The surface this binder covers on phosphoribosylglycinamide formyltransferase, an enzyme of purine synthesis, is made largely of loops, with short stretches of helix at their edges. Exposed hydrophobic side chains sit among glycines and a scattering of lysines. The binder is a 64-residue miniprotein that meets this patch mainly with its first two helices.

The target sequence: MKIAIFGSGNGSNFQALAEYIIKNKNQYKLVMVICDKPNAYILERAKKLNIQSYLVDYNQHKSKTDAEKSIIDLLVNDEVDYILLAGFMKILSTSFIDKFQNRIINIHPSLLPSYPGIGAIKKAYDNHDEYIGVTTHYVDGGVDTGKIILQDKIKVNYEKSLEEITHEIHKIEHVLYIKTLQKLLQNYEQRD

The starting binder: MENETPEEHRLRMIREDAKDRFEVYKPELLADPKEFFELLKQFDFPKPFYEYLMGFTYYELYLR

Modelled complex:
Amino acid sequence: MKIAIFGSGNGSNFQALAEYIIKNKNQYKLVMVICDKPNAYILERAKKLNIQSYLVDYNQHKSKTDAEKSIIDLLVNDEVDYILLAGFMKILSTSFIDKFQNRIINIHPSLLPSYPGIGAIKKAYDNHDEYIGVTTHYVDGGVDTGKIILQDKIKVNYEKSLEEITHEIHKIEHVLYIKTLQKLLQNYEQRD
Amino acid sequence: MENETPEEHRLRMIREDAKDRFEVYKPELLADPKEFFELLKQFDFPKPFYEYLMGFTYYELYLR
Repeated sequence: MKIAIFGSGNGSNFQALAEYIIKNKNQYKLVMVICDKPNAYILERAKKLNIQSYLVDYNQHKSKTDAEKSIIDLLVNDEVDYILLAGFMKILSTSFIDKFQNRIINIHPSLLPSYPGIGAIKKAYDNHDEYIGVTTHYVDGGVDTGKIILQDKIKVNYEKSLEEITHEIHKIEHVLYIKTLQKLLQNYEQRD
Repeated sequence: MENETPEEHRLRMIREDAKDRFEVYKPELLADPKEFFELLKQFDFPKPFYEYLMGFTYYELYLR
């Protein structure tokens, strides 16, 4: 099963996924990392892991459409099965999403449908929710509205700071994204 | 676009990115603009991105 990962920043979810895939090469192939930011640390992580990366700087293209066409050509040429979003900050166009229908995955730090959009952990923490969680889902063009794949949660200890809770949630993100990849493989193998 | 300077091109691409984000996040953004921008500060967008997004928000709230 051929995987591409998209990111714009630090790439901690990319690191966790890539390390897992490297240990499981008979089941998965991480064929590329797509990054839109020339100085993002995800590019350095990819180099250190010997993973092919592509910088697609939208400023070097005539338009968003031309930048997306470049990305599509890379994905199609390498026959990518799934795209995993890992801190990717560009809004994908409807035509891009339709081209890869049911093949684009996102991870969001809430128990969706609760707290879609930005600042989910802070909003849940400030509301003193008993549980804060993480969701993986398909991308359908809305803000965190696609079909849910998996969820996980922690019971919040409010003696801890928001920063400490955020760190715990990021650890759960890594585990949940790996479990999601395993579930995608089960569906992929059942196609035949 | 052929007569665009590199800086004019950069600003147009940033404006288009800000417009895409405005349209996608409009309900959340218009419901509480101050909170949205406070949360958005944690991201590393270029300064013109925030300025364009604020302009779209102001226009929608007060001028439309």

All the structures and outcomes here come from computer predictions of the interface, and none has been measured. Each trial makes one or two swaps in the incumbent, the best design up to that point, and is judged against it.

The first trial is Arg21Ile+Tyr25Trp, both in the binder's first helix. Arg21 hydrogen bonds to the backbone of the target's Met89, while Tyr25 lies against target residues Gly117, Ile118 and Val143. From what the model says, the pair likely diminishes binding by a wide margin, and it is dropped. Trp25 keeps the tyrosine's partners, and Ile21 and the binder's Val24 now touch the target's Ile91, but the hydrogen bond is gone. That loss or the tryptophan's bulk could be responsible.

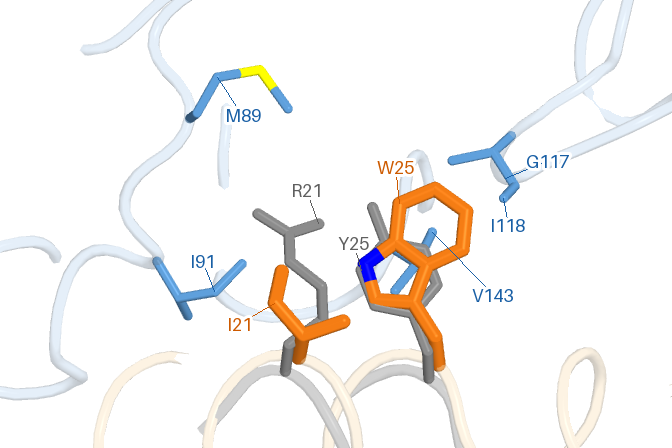
Arg21Ile+Tyr25Trp near Met89, Ile91 and Ile118, with old side chains in gray, new ones in orange and target residues in blue. Here and below, any dashes link polar atoms that lie close in one sampled model; the text goes by what most predictions agree on, which may be fewer bonds.

Further along that helix, Glu28Gly replaces a residue that forms a salt bridge with the target's Lys123. The predicted outcome is a loss of affinity. Gly28 makes no lasting contact, and the binder's His9 stops resting on the target's Asn59. Glycine offers no side chain and tends to loosen helices, and either could contribute.

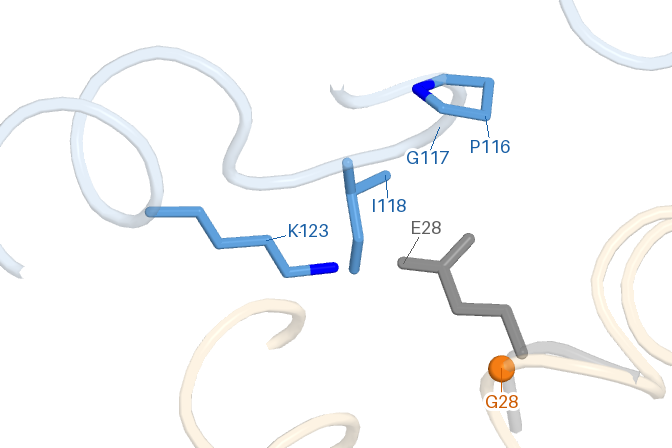
Glu28Gly beside the target's Gly117, Ile118 and Lys123.

Arg21Glu reverses the charge of the residue bonded to the target's Met89 backbone. Set against the incumbent, this variant is a weaker binder in the prediction. Glu21 only grazes the target's Ile91, which the binder's Val24 now also touches. A charged glutamate cannot donate a hydrogen bond, so the lost link to Met89 is a plausible cause.

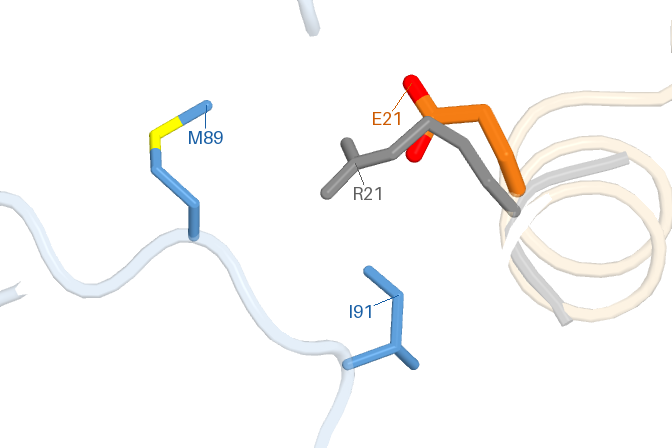
Arg21Glu with the target's Met89 and Ile91.

Glu28Gln puts a neutral amide in place of the acid paired with the target's Lys123. For the modelled complex, this is an affinity-enhancing change, and it becomes the incumbent. Gln28 settles against the target's Gly117 and hydrogen bonds to the Ile118 backbone, while Glu35, on the binder's second helix, takes over Lys123. The amide, which can donate as well as accept hydrogen bonds, probably suits this exposed loop backbone.

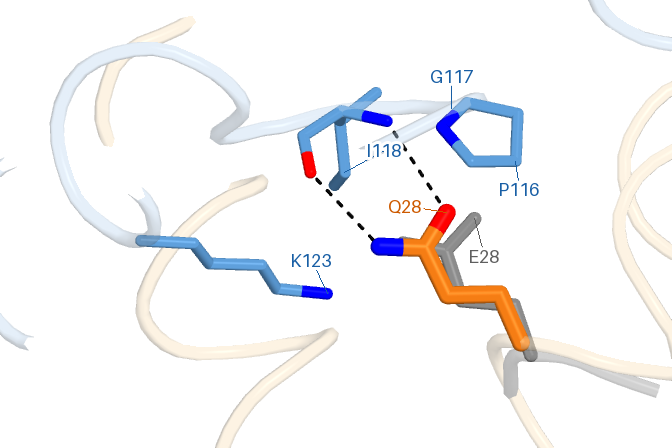
Glu28Gln near the target's Gly117, Ile118 and Lys123.

In the second helix, Leu40Thr shortens a side chain that leans on the target's Ile118. The swap seems not to matter for predicted binding, so leucine stays. Thr40 hardly reaches Ile118, but the binder's Phe36 and Leu39 also cover that residue, which may explain the tolerance.

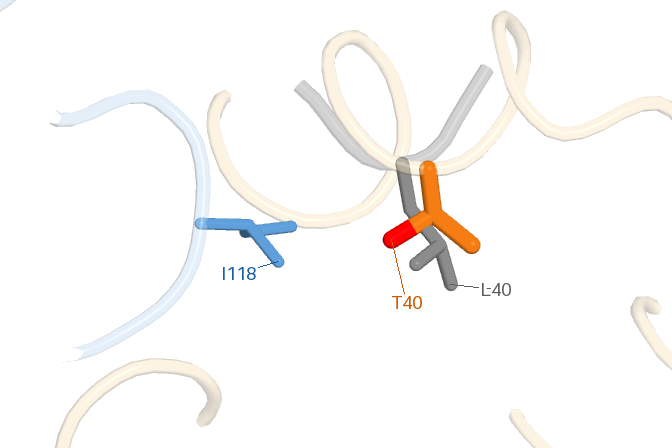
Leu40Thr and the target's Ile118.

Val24Ala+Leu40Ile changes both helices, where Val24 touches the target's Val143 and Leu40 its Ile118. Going by the model, the pair likely enhances binding, and both swaps are carried forward. Ala24 sits against the target's Ile91 instead, Ile40 stays on Ile118, and the binder's Asp20 now nestles against its salt bridge partner, the target's Lys64. A small, helix-friendly alanine may let the helix seat better, though neither swap is tested alone.

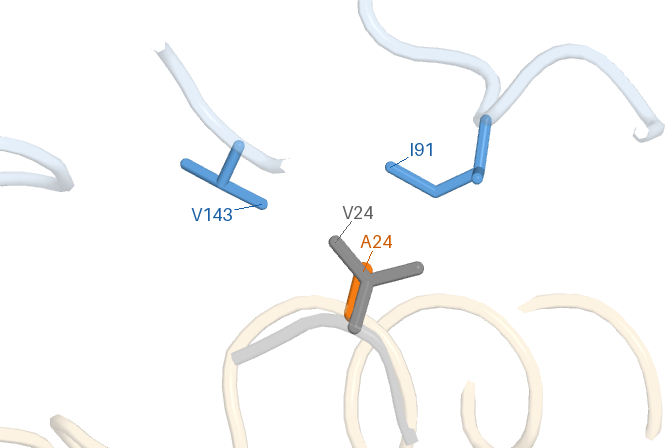
Val24Ala between the target's Ile91 and Val143.

Leu39Phe enlarges a second-helix residue that rests on the target's Ile118 and Gly119. The prediction is a drop in affinity. Phe39 touches the same residues, so the contacts do not explain it. Perhaps a rigid ring fits this close approach less well than leucine.

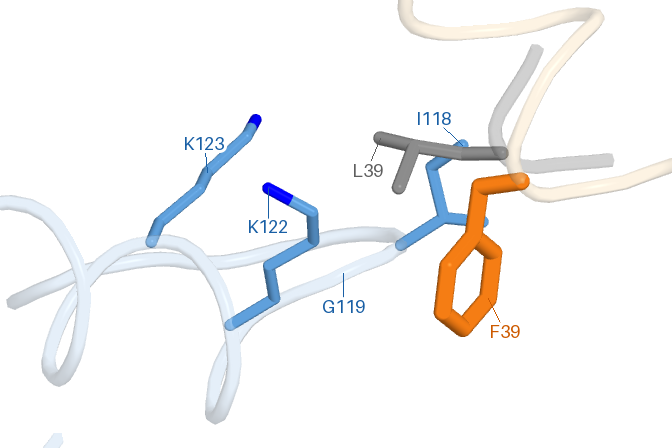
Leu39Phe by the target's Ile118, Gly119, Lys122 and Lys123.

Tyr25Asn removes the ring that spans the target's Gly117, Ile118 and Val143. The variant is computed to bind about as well as the incumbent, and it is not kept. Asn25 just brushes those residues, while the binder's Arg21 gains contact with the target's Ile91. That gain may compensate, or the ring may contribute less than its size suggests.

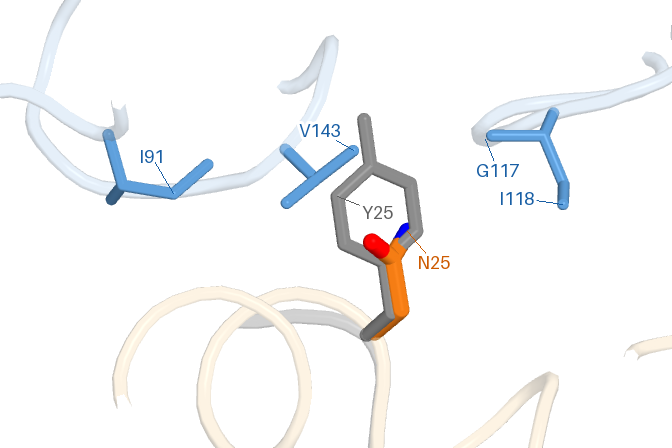
Tyr25Asn among the target's Ile91, Gly117, Ile118 and Val143.

Arg21Tyr returns to the residue that hydrogen bonds to the target's Met89 backbone. In the modelled complex, the swap raises affinity, making this the new incumbent. Tyr21 keeps the bond and also lies against the target's Met89 and Ile91. Tyrosine apparently combines a hydrogen bond donor, which isoleucine and glutamate lack, with a broad face for hydrophobic neighbors.

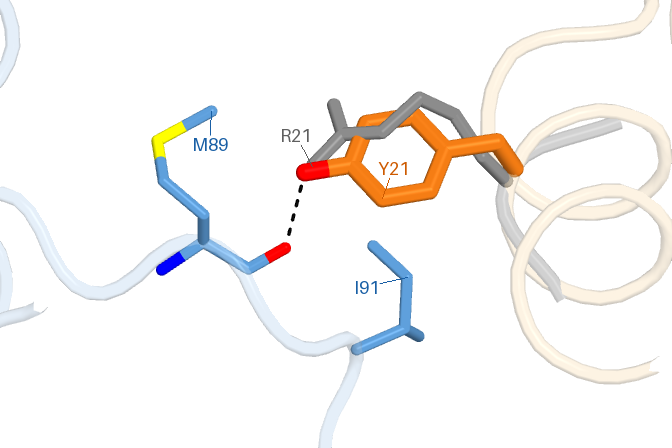
Arg21Tyr alongside the target's Met89 and Ile91.

Glu16Asp trims a first-helix acid that only skims the target's Lys64. The model suggests it makes little difference to binding, and the incumbent stands. Asp16 has no consistent contact with the target, and there was probably little to lose.

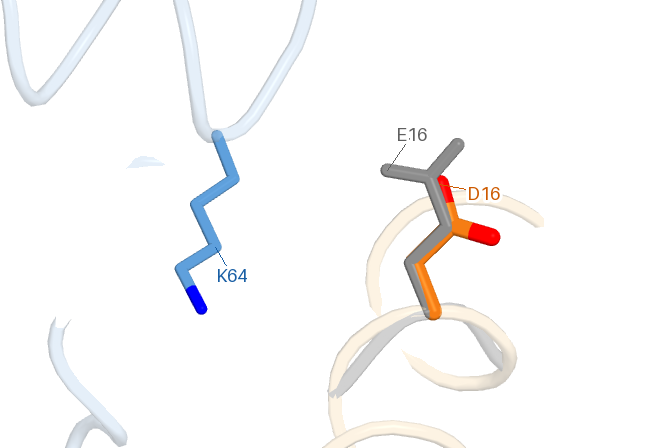
Glu16Asp near the target's Lys64.

His9Asn alters the early part of the first helix, where histidine hydrogen bonds to the backbone of the target's Asn59 and His61 and presses against Asn59 and Lys62. From what the model says, binding is likely unchanged, so His9 remains. Asn9 keeps the bonds but gives up the packing, and the binder's Arg10 and Met13 pick up Asn59. A smaller polar group seems able to do the job.

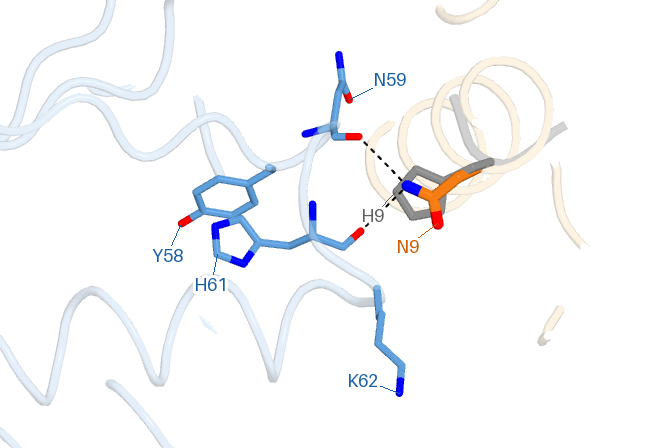
His9Asn with the target's Tyr58, Asn59, His61 and Lys62.

Next is Asp17Trp+Phe43Met. Asp17, in the first helix, touches the target's Lys90 and forms a salt bridge with it, while Phe43, in the second, contacts the target's Met89 and Ile118. The predicted outcome is no real change in affinity, and neither swap is adopted. Trp17 spreads over the target's Lys37, Met89 and Lys90 and hydrogen bonds to the Met89 backbone, and Met43 keeps the phenylalanine's partners. The salt bridge disappears, as does the contact of the binder's Gln28 with Gly117, so gains and losses may cancel.

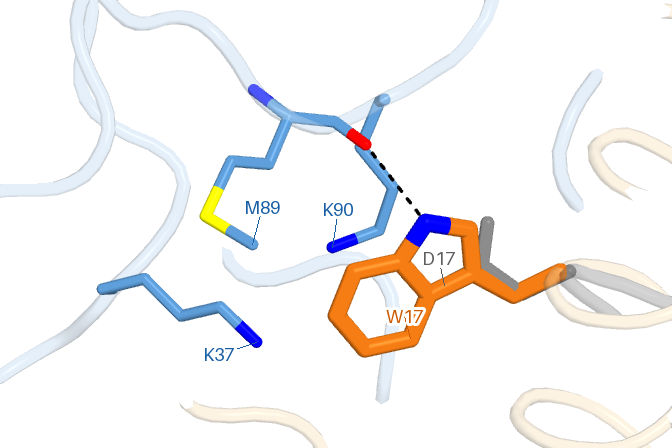
Asp17Trp against the target's Lys37, Met89 and Lys90.

In Asp20Glu+Phe45Leu, the first-helix aspartate bridges to the target's Lys64 and touches both it and Ile91, while Phe45, in a binder loop, has only a glancing contact with Met89. Compared with the incumbent, the variant is predicted to be a far weaker binder. Glu20 retains the aspartate's contacts, but Leu45 has no stable hold on the target, and the binder's Tyr21 and Ile40 lose their packing on Met89 and Ile118, respectively. A longer acid might displace the helix, or Phe45 might support the binder's fold; this trial cannot separate the two.

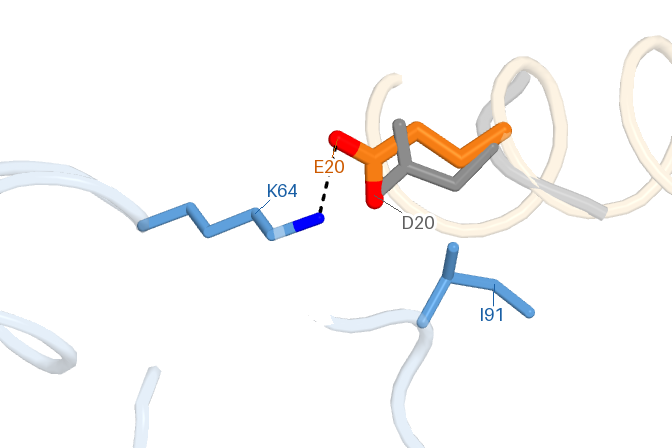
Asp20Glu with the target's Lys64 and Ile91.

Met13Ile puts a branched side chain where the first helix meets the target's Tyr58 and Ser63. In the computed complex, the change is affinity-neutral, and methionine stays. Ile13 holds both contacts and adds the target's Asn59, while the binder's Glu16 hydrogen bonds to the Lys64 backbone. Either hydrophobic side chain appears to serve here.

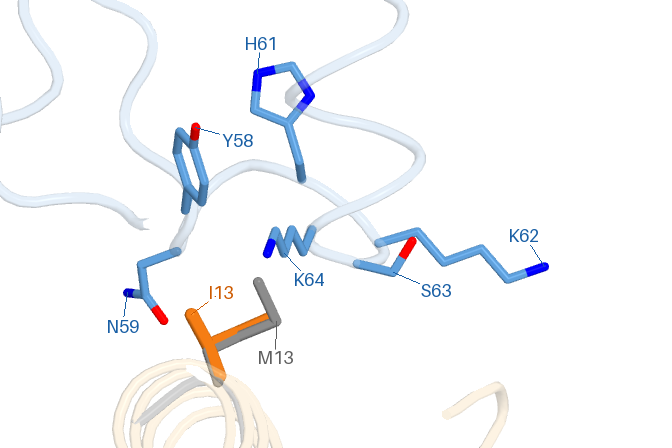
Met13Ile near the target's Tyr58, Asn59 and Ser63.

Glu35Ser replaces the second-helix acid that now pairs with the target's Lys123. It seems to leave predicted binding where it was, and it is not taken up. Ser35 makes no regular contact, which suggests the salt bridge is worth little, as is common where water competes for charges.

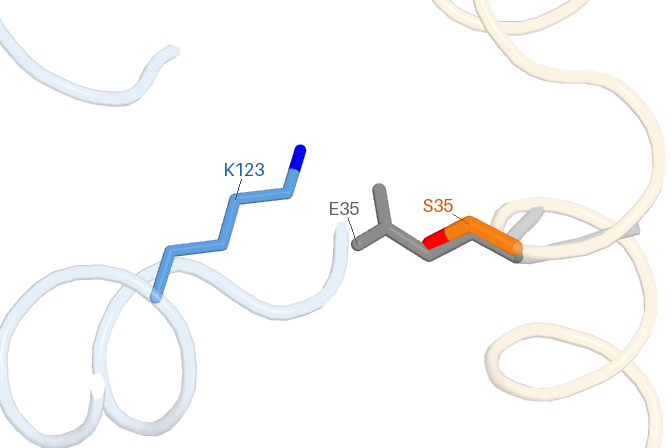
Glu35Ser and the target's Lys123.

Tyr25His places a smaller ring over the target's Gly117, Ile118 and Val143. According to the model, it likely weakens binding. His25 keeps Ile118 and Val143 but loses Gly117. The binder's Gln28 adds packing on Ile118, yet Tyr21 loses its hydrogen bond and its hold on Met89 and Ile91. Since asparagine was tolerated before Tyr21 arrived, this indirect disturbance is a likelier cause than ring size alone.

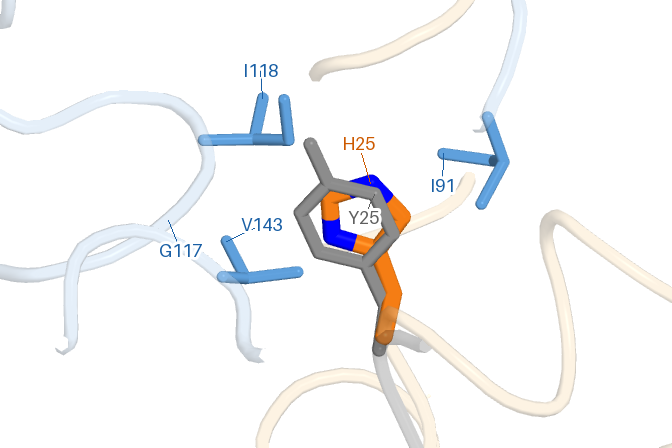
Tyr25His among the target's Ile91, Gly117, Ile118 and Val143.

Arg12Lys keeps the charge of a first-helix residue that hydrogen bonds to the backbone of the target's Lys62. The prediction shows essentially the same affinity, so arginine is retained. Lys12 scarcely touches Lys62, implying that this bond is dispensable.

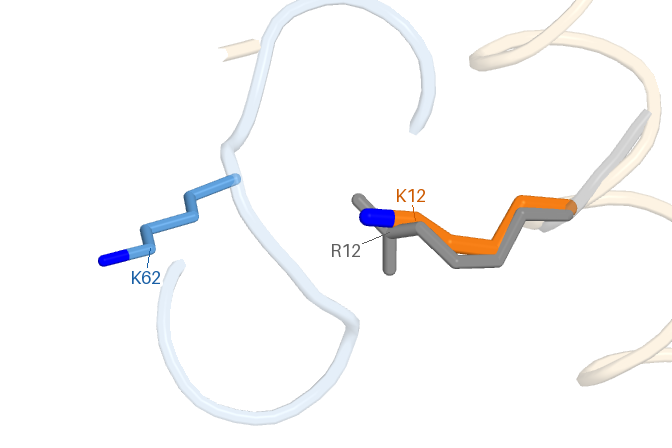
Arg12Lys beside the target's Lys62.

Asp20Pro replaces the acid that sits against the target's Lys64 and Ile91 and forms a salt bridge with the lysine. Next to the incumbent, this variant is expected to bind more weakly. Pro20 touches both residues but cannot form the bridge. The binder's Met13, Glu16 and Gln28 gain contacts, while Tyr21 comes away from Met89 and Ile40 no longer presses on Ile118. Proline probably distorts the helix, and as the glutamate variant lost similar packing with its bridge intact, geometry may matter here as well as charge.

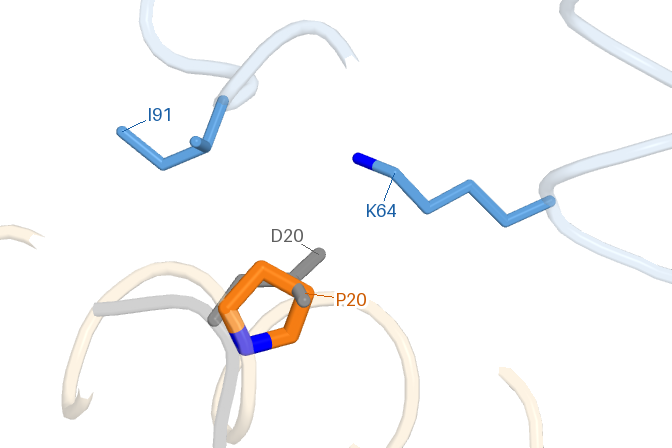
Asp20Pro with the target's Lys64 and Ile91.

The best design overall carries Arg21Tyr+Val24Ala+Glu28Gln+Leu40Ile. It is predicted to bind far better than the starting design, and its interface is modelled with confidence.

Its sequence: MENETPEEHRLRMIREDAKDYFEAYKPQLLADPKEFFELIKQFDFPKPFYEYLMGFTYYELYLR

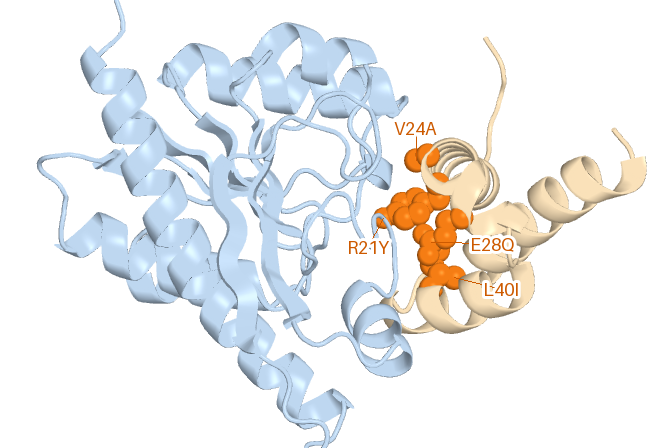
The final complex, with the target in pale blue, the binder in pale orange and side chains that differ from the start as orange spheres.

For this target, the predictions favor side chains that hydrogen bond to exposed loop backbone while packing against the residues around it. The clearest cases are the binder's Tyr21, on the target's Met89 and Ile91, and Gln28, on Gly117 and Ile118. Between them, the favored design has a small alanine at 24, supported only in combination with Ile40. Asp20 ties the same helix to the target's Lys64, and Tyr25 bridges Ile118 and Val143. The second helix covers Ile118 with the hydrophobic Phe36, Leu39, Ile40 and Phe43.

The predictions are more forgiving at binder positions 9, 12, 13, 16 and 35, and they give no reason to chase every nearby lysine with a salt bridge. They argue against glutamate at 21, glycine at 28, proline at 20, histidine at 25 and phenylalanine at 39. Arg21Ile+Tyr25Trp and Asp20Glu+Phe45Leu are also best avoided as pairs, as is, on this evidence, any swap that pulls Tyr21 away from the target's Met89.